The target is the lipid/polyisoprenoid-binding YceI-like domain-containing protein from Flavobacteriales.

Target sequence: MKNLVHLIALVFVTQLYAQEVSTSEKLPINTSKSDIKWSCDYSFYFNGHYGLVNFEEGYFTKTDGKISGGSFVIDLNTIRATDMEAEGNESLTKHLKDPDFFDVKRFPKATLVITDITYHDATHFEAKADMTIKGVTEPVKFQAELDFATKTMTTKFKIDRTRWGINYNSAIKDSAISDAVGFEVKLSL

Starting minibinder sequence: MLSEEELKKVIELIKKKAGDKPDGNFLVLDFITQAILFYDDGDYIYEFFYDKDKKTVAYWKKKR

The two are predicted to dock like this:
Amino acid sequence: MKNLVHLIALVFVTQLYAQEVSTSEKLPINTSKSDIKWSCDYSFYFNGHYGLVNFEEGYFTKTDGKISGGSFVIDLNTIRATDMEAEGNESLTKHLKDPDFFDVKRFPKATLVITDITYHDATHFEAKADMTIKGVTEPVKFQAELDFATKTMTTKFKIDRTRWGINYNSAIKDSAISDAVGFEVKLSL
Amino acid sequence: MLSEEELKKVIELIKKKAGDKPDGNFLVLDFITQAILFYDDGDYIYEFFYDKDKKTVAYWKKKR
């Protein structure tokens, strides 16, 4: 009777301490195979402009086999317009880097840190993230799709640039340029 | 901000670059290092990028 009670208690204690620890790892992105396409529109007609910007670095967090987070750094020095002739692209690119917009000399990097993920199914989730632009951090959310065959994540979302202090302090300029900035992103491992 | 004198010079640069067709009122967006001037002729929208440092104009047009 005593020896059986001690054996049961020992087995119980070892089962309590043998709980499996959750595993977590960082999965660096391949920046040369990852793309960010931006778009901006004028308010007074149908069209606007678009172009590219590069990741400097980034990683996903994977917990127990699932994407659980991520942290990404965007190099705003690489921002460029691509939808015009060379001189027009150069001119708009200069504007995007100026203090009126991204102020890249002072704030060369934007960051996005995923704070929450809610899976809809194995390959689709909603992410909540903290996006930092011009030293201002604001929450965003976006729908994302995973492709396990190509090891990519894709998303398409818009931000309101005025949330990050990207405004012209002029009613005419602020009404002529849409507040929406579009992003189409491919992240590749 | 563009002065009236500088705006006249910009319009002369536009005429050299795109001809005399842009001859009406422009919508002018005046930024720190640039200005963007818009002209709508009914068929096309013209965008003129004036570089305040280089004193040059580039343009692009798109069918409405």
């Amino acid at each position: 009777m005593k020896n059986l009670v001690h054996l049961i208690a020992l087995v119980f204690v070892t089962q309590l301490y043998a709980q499996e620890v959750s595993t977590s790892e960082k999965l660096p992105i391949n920046t040369s195979k990852s793309d960010i396409k931006w778009s901006c529109d004028y308010s007074f007609y149908f069209n606007g402009h678009y172009g590219l910007v590069n990741f400097e670095e980034g990683y996903f967090t994977k917990t127990d086999g699932k994407i659980s987070g991520g942290s990404f750094v965007i190099d705003l020095n690489t921002i460029r317009a691509t939808d015009m002739e060379a001189e027009g692209n150069e001119s708009l690119t200069k504007h995007l880097k100026d203090p009126d917009f991204f102020d890249v000399k002072r704030f060369p990097k934007a960051t996005l840190v995923i704070t929450d993920i809610t899976y809809h199914d194995a390959t689709h989730f909603e992410a909540k993230a903290d996006m930092t632009i011009k030293g201002v951090t604001e929450p965003v959310k976006f729908q994302a799709e995973l492709d396990f065959a190509t090891k990519t994540m894709t998303t398409k979302f818009k931000i309101d640039r005025t949330r990050w202090g990207i405004n012209y302090n002029s009613a005419i300029k602020d009404s002529a340029i849409s507040d929406a900035v579009g992003f189409e992103v491919k992240l590749s491992l | 901000m563009l002065s009236e004198e500088e705006l006249k010079k910009v319009i002369e640069l536009i005429k050299k670059k795109a001809g005399d067709k842009p001859d009406g009122n422009f919508l002018v967006l005046d930024f720190i290092t640039q200005a963007i001037l818009f002209y709508d002729d009914g068929d096309y929208i013209y965008e003129f990028f004036y570089d305040k440092d280089k004193k040059t104009v580039a343009y692009w047009k798109k069918k409405r």

Every structure and binding outcome described here is a computed prediction, and none has been measured.

## Design 1: Glu47

Changing glutamate 47 to tryptophan, in the binder's third strand, is predicted to destabilize the complex severely. The glutamate hydrogen-bonds to target Tyr42 and His49, whereas the variant has no reliable binding pose. The bulky indole may not fit between these rings.

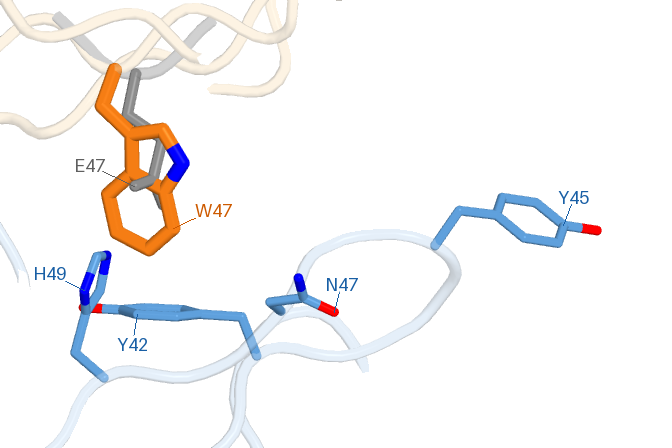
Glutamate 47 to tryptophan near target Tyr42 and His49, with the old side chain gray, the new one orange and target residues blue. Dashes in these pictures mark polar contacts in a single prediction; the discussion ignores those that don't recur across predictions.

## Design 2: Lys17

Lysine 17 to serine, in the binder's first helix, is expected to hurt. The lysine forms a salt bridge with target Glu87, which a short, neutral serine cannot reproduce. The variant's pose is uncertain, so this explanation is tentative.

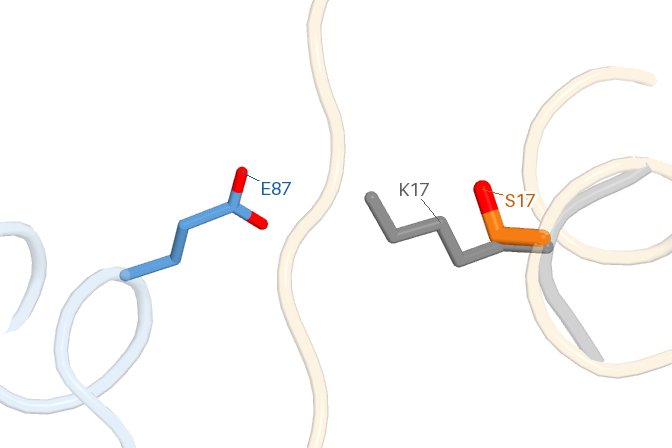
Lysine 17 to serine beside target Glu87, with the variant laid onto the earlier pose.

## Design 3: Lys17

At the same position, lysine 17 to arginine is predicted to destabilize the complex. Arginine could in principle pair with target Glu87, but again no dependable pose emerges. Positive charge alone appears insufficient, and the starting design remains the running best.

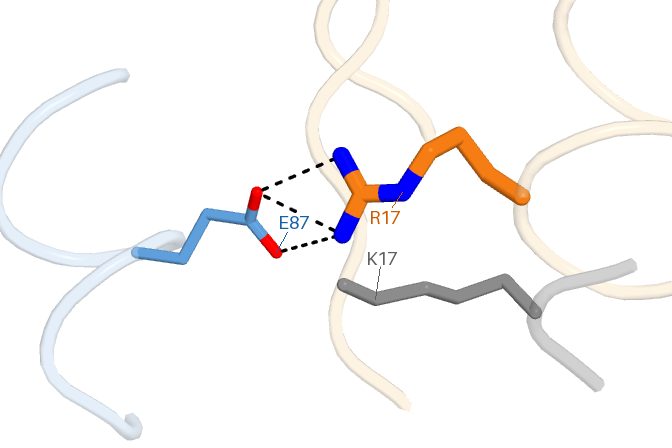
Lysine 17 to arginine beside target Glu87.

## Design 4: Gln34

Glutamine 34 to methionine, in the binder's second strand, is predicted to stabilize the complex greatly. The glutamine lies against target Ser91 and hydrogen-bonds to its backbone. Methionine gives up that bond but packs against both Ser91 and His95, while binder Phe49 gains contact with target His49 and Leu92, and binder Ile32 with target Asp98. A flexible, nonpolar chain probably fits this face of the target helix better than an amide. The edit enters the running best.

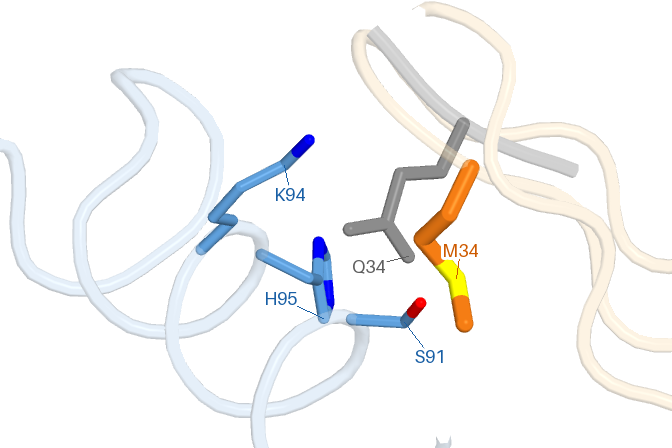
Glutamine 34 to methionine among target Ser91, Lys94 and His95.

## Design 5: Asp30

Aspartate 30 to glutamate, in the binder's first strand, is expected to hurt badly. The residue's backbone hydrogen bond to target Lys173 survives, although binder Phe49 loses contact with target Leu92. With the charge also conserved, the contacts do little to explain so large a penalty.

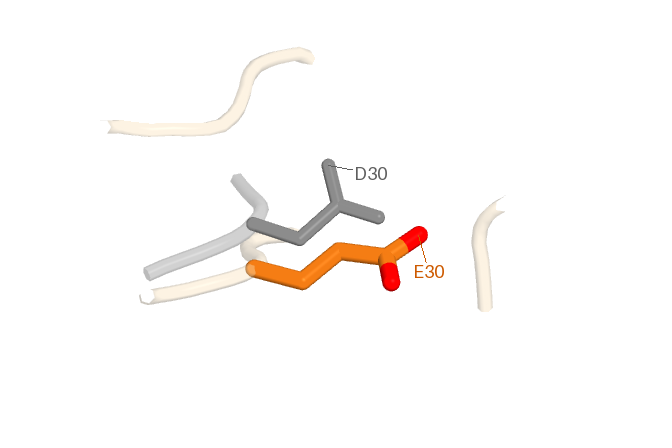
Aspartate 30 to glutamate, with no target residue close enough to be drawn.

## Design 6: Leu29

Strong destabilization is predicted for leucine 29 to tryptophan, also in the first strand. Leucine rests against target Lys173, Ala176 and Ile177, and tryptophan trades the Lys173 contact for Tyr42. The pose shifts, and binder Asp30 and Phe31 also lose their hold on Lys173. The larger ring seems to pry this stretch away from the target.

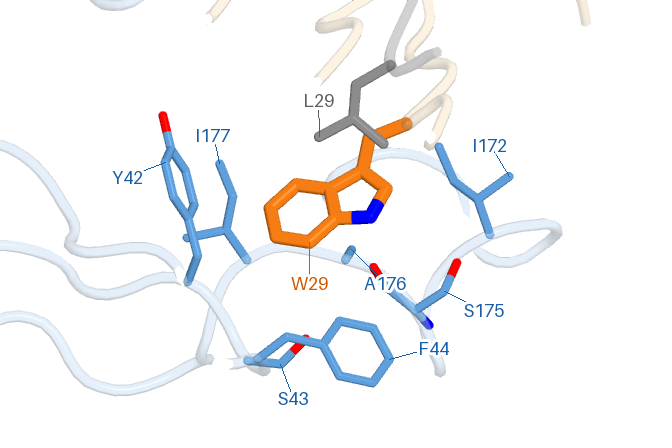
Leucine 29 to tryptophan near target Tyr42, Phe44, Ala176 and Ile177.

## Design 7: Lys54

Lysine 54 to glutamine, in a binder loop, is expected to hurt. In the running best, the lysine forms a salt bridge with target Glu90, whereas glutamine only grazes target Lys94. Binder Ile32 and Met34 also lose some packing. Removal of the charge pair is the likeliest cause.

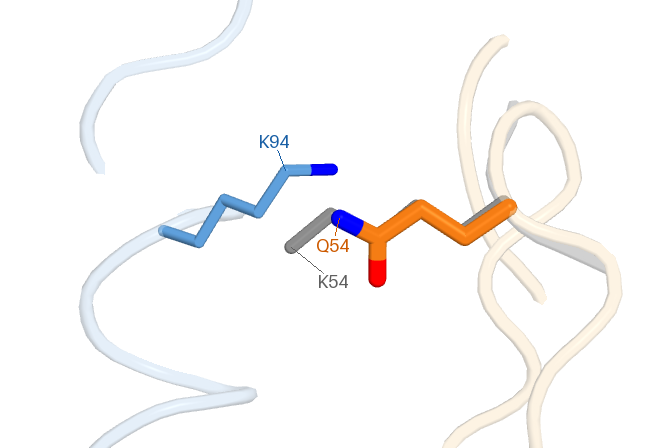
Lysine 54 to glutamine near target Lys94, with the old binder laid onto the new pose.

## Design 8: Phe49

Replacing phenylalanine 49 with tryptophan in the binder's third strand is predicted to destabilize the complex. Both rings contact target His49, Met84 and Leu92, but tryptophan meets Ser91 in place of Gly88. Phenylalanine may better fit the space that glycine leaves on the target helix.

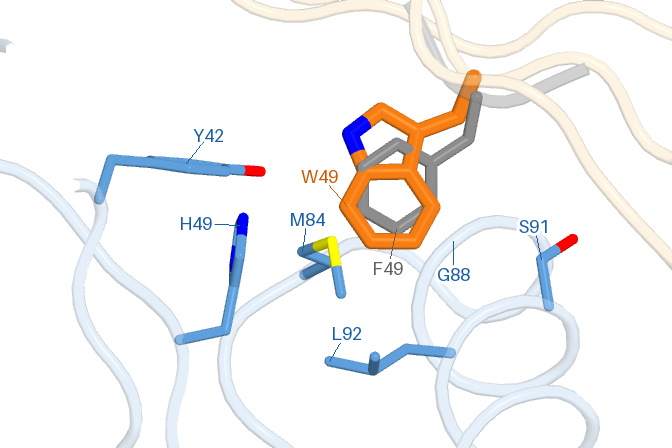
Phenylalanine 49 to tryptophan among target His49, Met84, Gly88, Ser91 and Leu92.

## Design 9: Glu47

Glutamate 47 to leucine is expected neither to help nor to hurt appreciably. Leucine cannot hydrogen-bond to target Tyr42 and His49, and retains only the packing against Tyr42. Those bonds therefore appear dispensable, which suggests that tryptophan's difficulty here is bulk. The running best keeps glutamate.

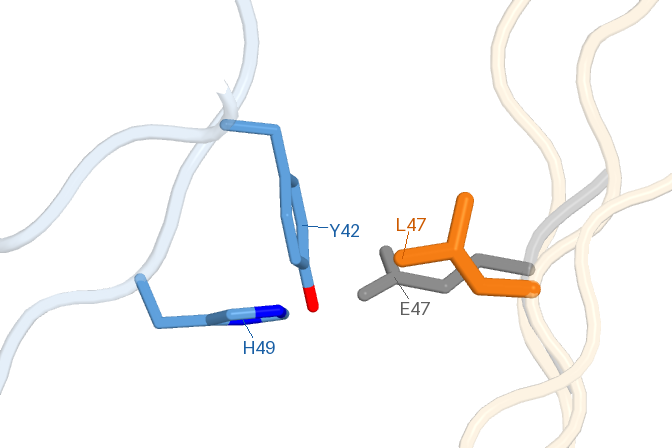
Glutamate 47 to leucine beside target Tyr42 and His49.

## Design 10: Thr33

Threonine 33 to lysine, in the loop between the binder's first two strands, is expected to hurt. Threonine hydrogen-bonds to target Asp98. Lysine still touches that residue but forms neither a hydrogen bond nor a salt bridge, and neighboring binder Ile32 loses its Asp98 contact. A short hydroxyl side chain seems better placed than a long, charged one.

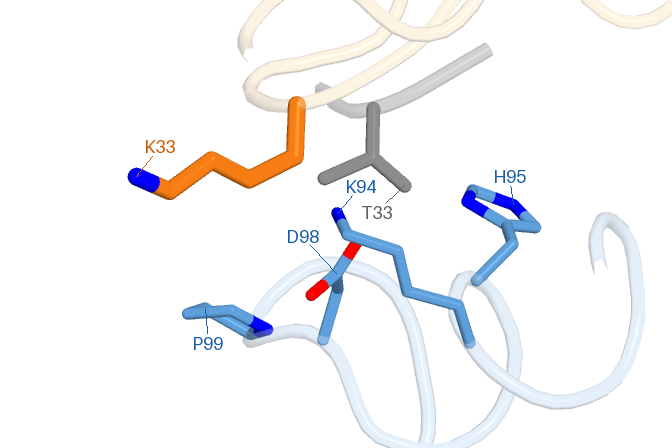
Threonine 33 to lysine near target Lys94, His95, Asp98 and Pro99.

## Design 11: Ile36

With isoleucine 36 changed to histidine in the second strand, predicted stability is essentially unchanged. Isoleucine only brushes target Tyr42, while histidine packs against target His95 and hydrogen-bonds to it. Binder Leu29 and Phe31 gain contacts too, but Leu29 releases target Lys173, and binder Ile32 releases target Asp98 and Pro99. Gains and losses may cancel, and the edit is not kept.

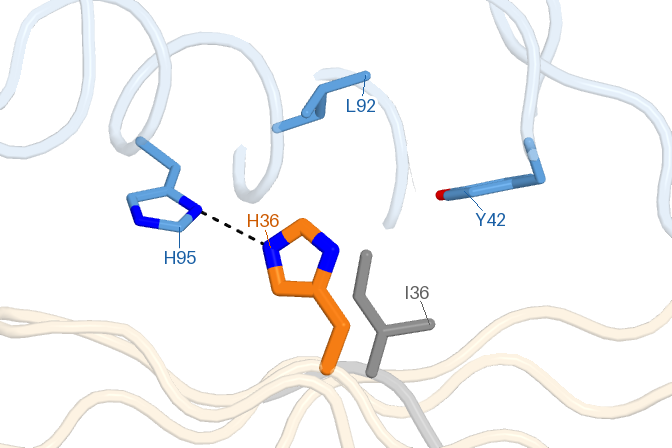
Isoleucine 36 to histidine near target Tyr42, Leu92 and His95.

## Design 12: Asp30

Aspartate 30 to leucine is predicted to destabilize the complex sharply. The residue's backbone hydrogen bond moves from target Lys173 to Ser170. Since glutamate keeps the original bond and also fares badly, the shared cause may be loss of aspartate's short carboxylate, which could help shape the adjoining binder loop.

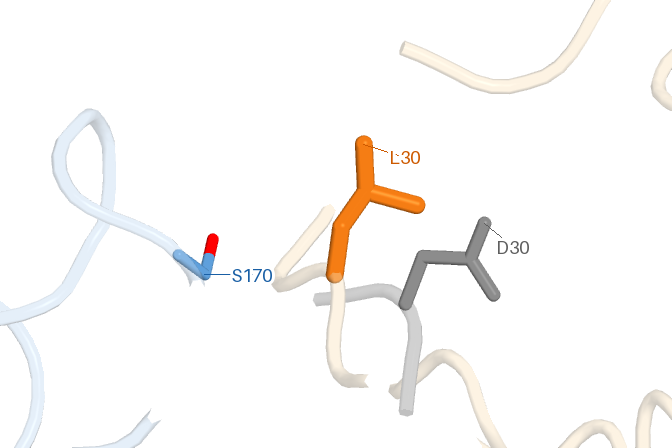
Aspartate 30 to leucine beside target Ser170.

## Design 13: Thr33

Threonine 33 to serine is expected to help. Serine preserves the side-chain hydrogen bond to target Asp98 and adds a backbone hydrogen bond to the same residue. Dropping threonine's methyl group may let the loop settle into better bonding geometry. The running best now carries Ser33 alongside Met34.

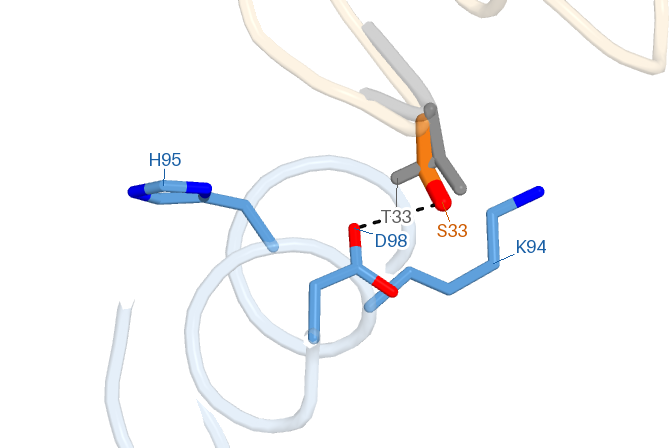
Threonine 33 to serine near target Lys94, His95 and Asp98.

## Design 14: Asp40

Aspartate 40 to glutamate, in the binder's second strand, leaves predicted stability about where it was. Neither residue makes lasting contact with the target, which probably explains the indifference. Binder Lys62 gains contact with target Phe46 to no evident benefit, and the aspartate stays.

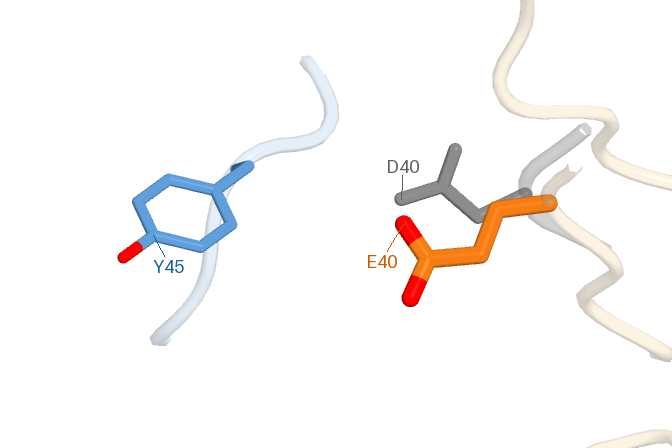
Aspartate 40 to glutamate near target Tyr45.

## Design 15: Ala58

Alanine 58 to valine, in the binder's fourth strand, is predicted to stabilize the complex. Both residues pack against target Glu87, so no new partner accounts for the gain. Valine may cover the glutamate's aliphatic stem more fully, and its branched side chain generally favors strands. The edit joins the running best.

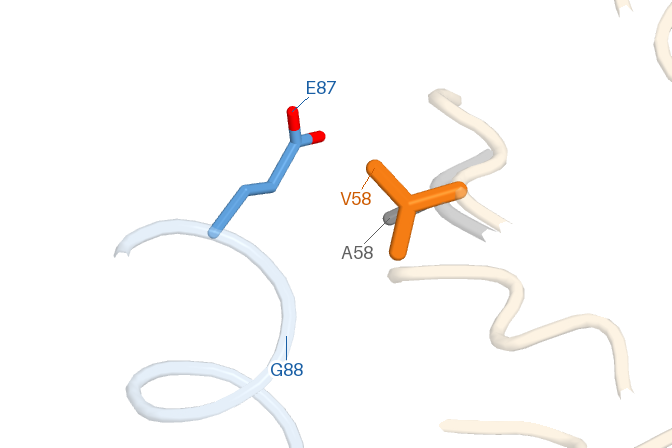
Alanine 58 to valine beside target Glu87 and Gly88.

## Design 16: Asp23

No appreciable change in stability is predicted for aspartate 23 to glutamate. This binder loop position has no persistent target contact with either side chain, so the extra methylene presumably has little to affect. The edit is not carried forward.

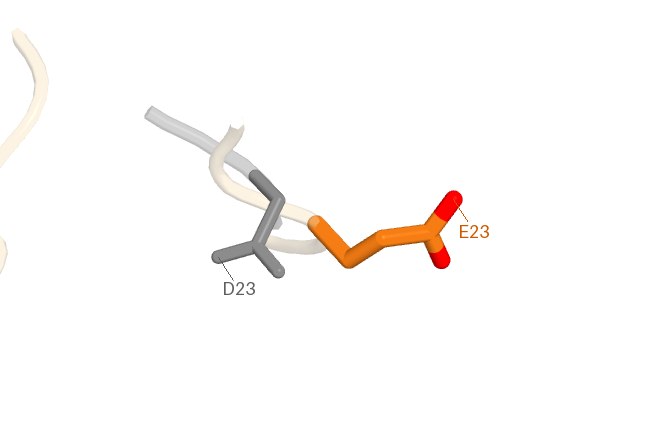
Aspartate 23 to glutamate, with no target residue near enough to be drawn.

## Design 17: Asp53

Aspartate 53 to asparagine, in the loop between the binder's third and fourth strands, is expected to hurt. Aspartate forms a salt bridge with target Lys94, while the similarly sized but neutral asparagine makes no sustained target contact. The charge thus appears to matter, and a new contact between binder Ser33 and Lys94 does not compensate.

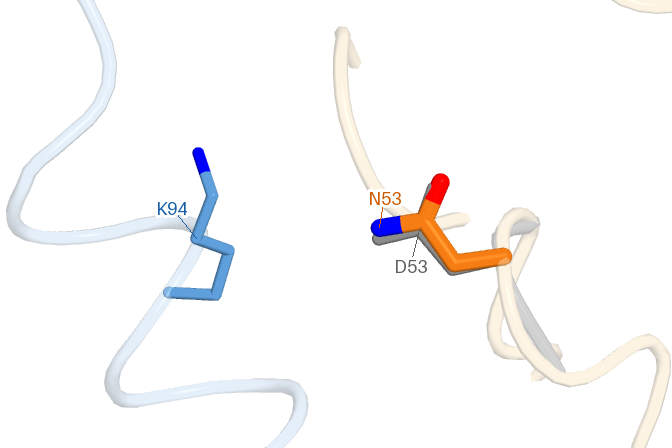
Aspartate 53 to asparagine beside target Lys94.

## What the predictions favor

The best design overall is design 15, which combines glutamine 34 to methionine, threonine 33 to serine and alanine 58 to valine. Its modelled interface is confident, and it is predicted to bind far better than the starting design.

Final sequence: MLSEEELKKVIELIKKKAGDKPDGNFLVLDFISMAILFYDDGDYIYEFFYDKDKKTVVYWKKKR

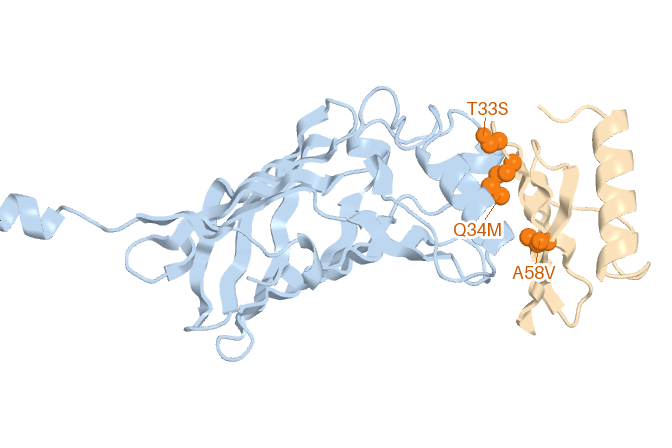
The final complex, with the target pale blue, the binder pale orange and side chains that differ from the start as orange spheres.

The predictions favor nonpolar side chains of well-matched size across the binder's strands: methionine at 34 against target Ser91 and His95, valine at 58 against Glu87, leucine at 29 against Lys173, Ala176 and Ile177, and phenylalanine at 49 against His49, Met84 and Gly88. Binder Phe31, Ile32, Phe38 and Trp60 add further packing, although alternatives there are untested.

The favored polar residues are specific. Binder position 33 prefers a small hydroxyl residue facing target Asp98, and position 30 prefers aspartate. Binder Asp53 and Lys54 supply charges complementary to target Lys94 and Glu90. Binder Lys17 is also best retained, although its salt bridge is absent from the final model.

Binder positions 23, 36, 40 and 47 each tolerate a substitution without predicted gain. The changes to avoid are tryptophan at 29, 47 or 49, lysine at 33, replacement of Asp30 even by glutamate, and neutralization of Asp53 or Lys54.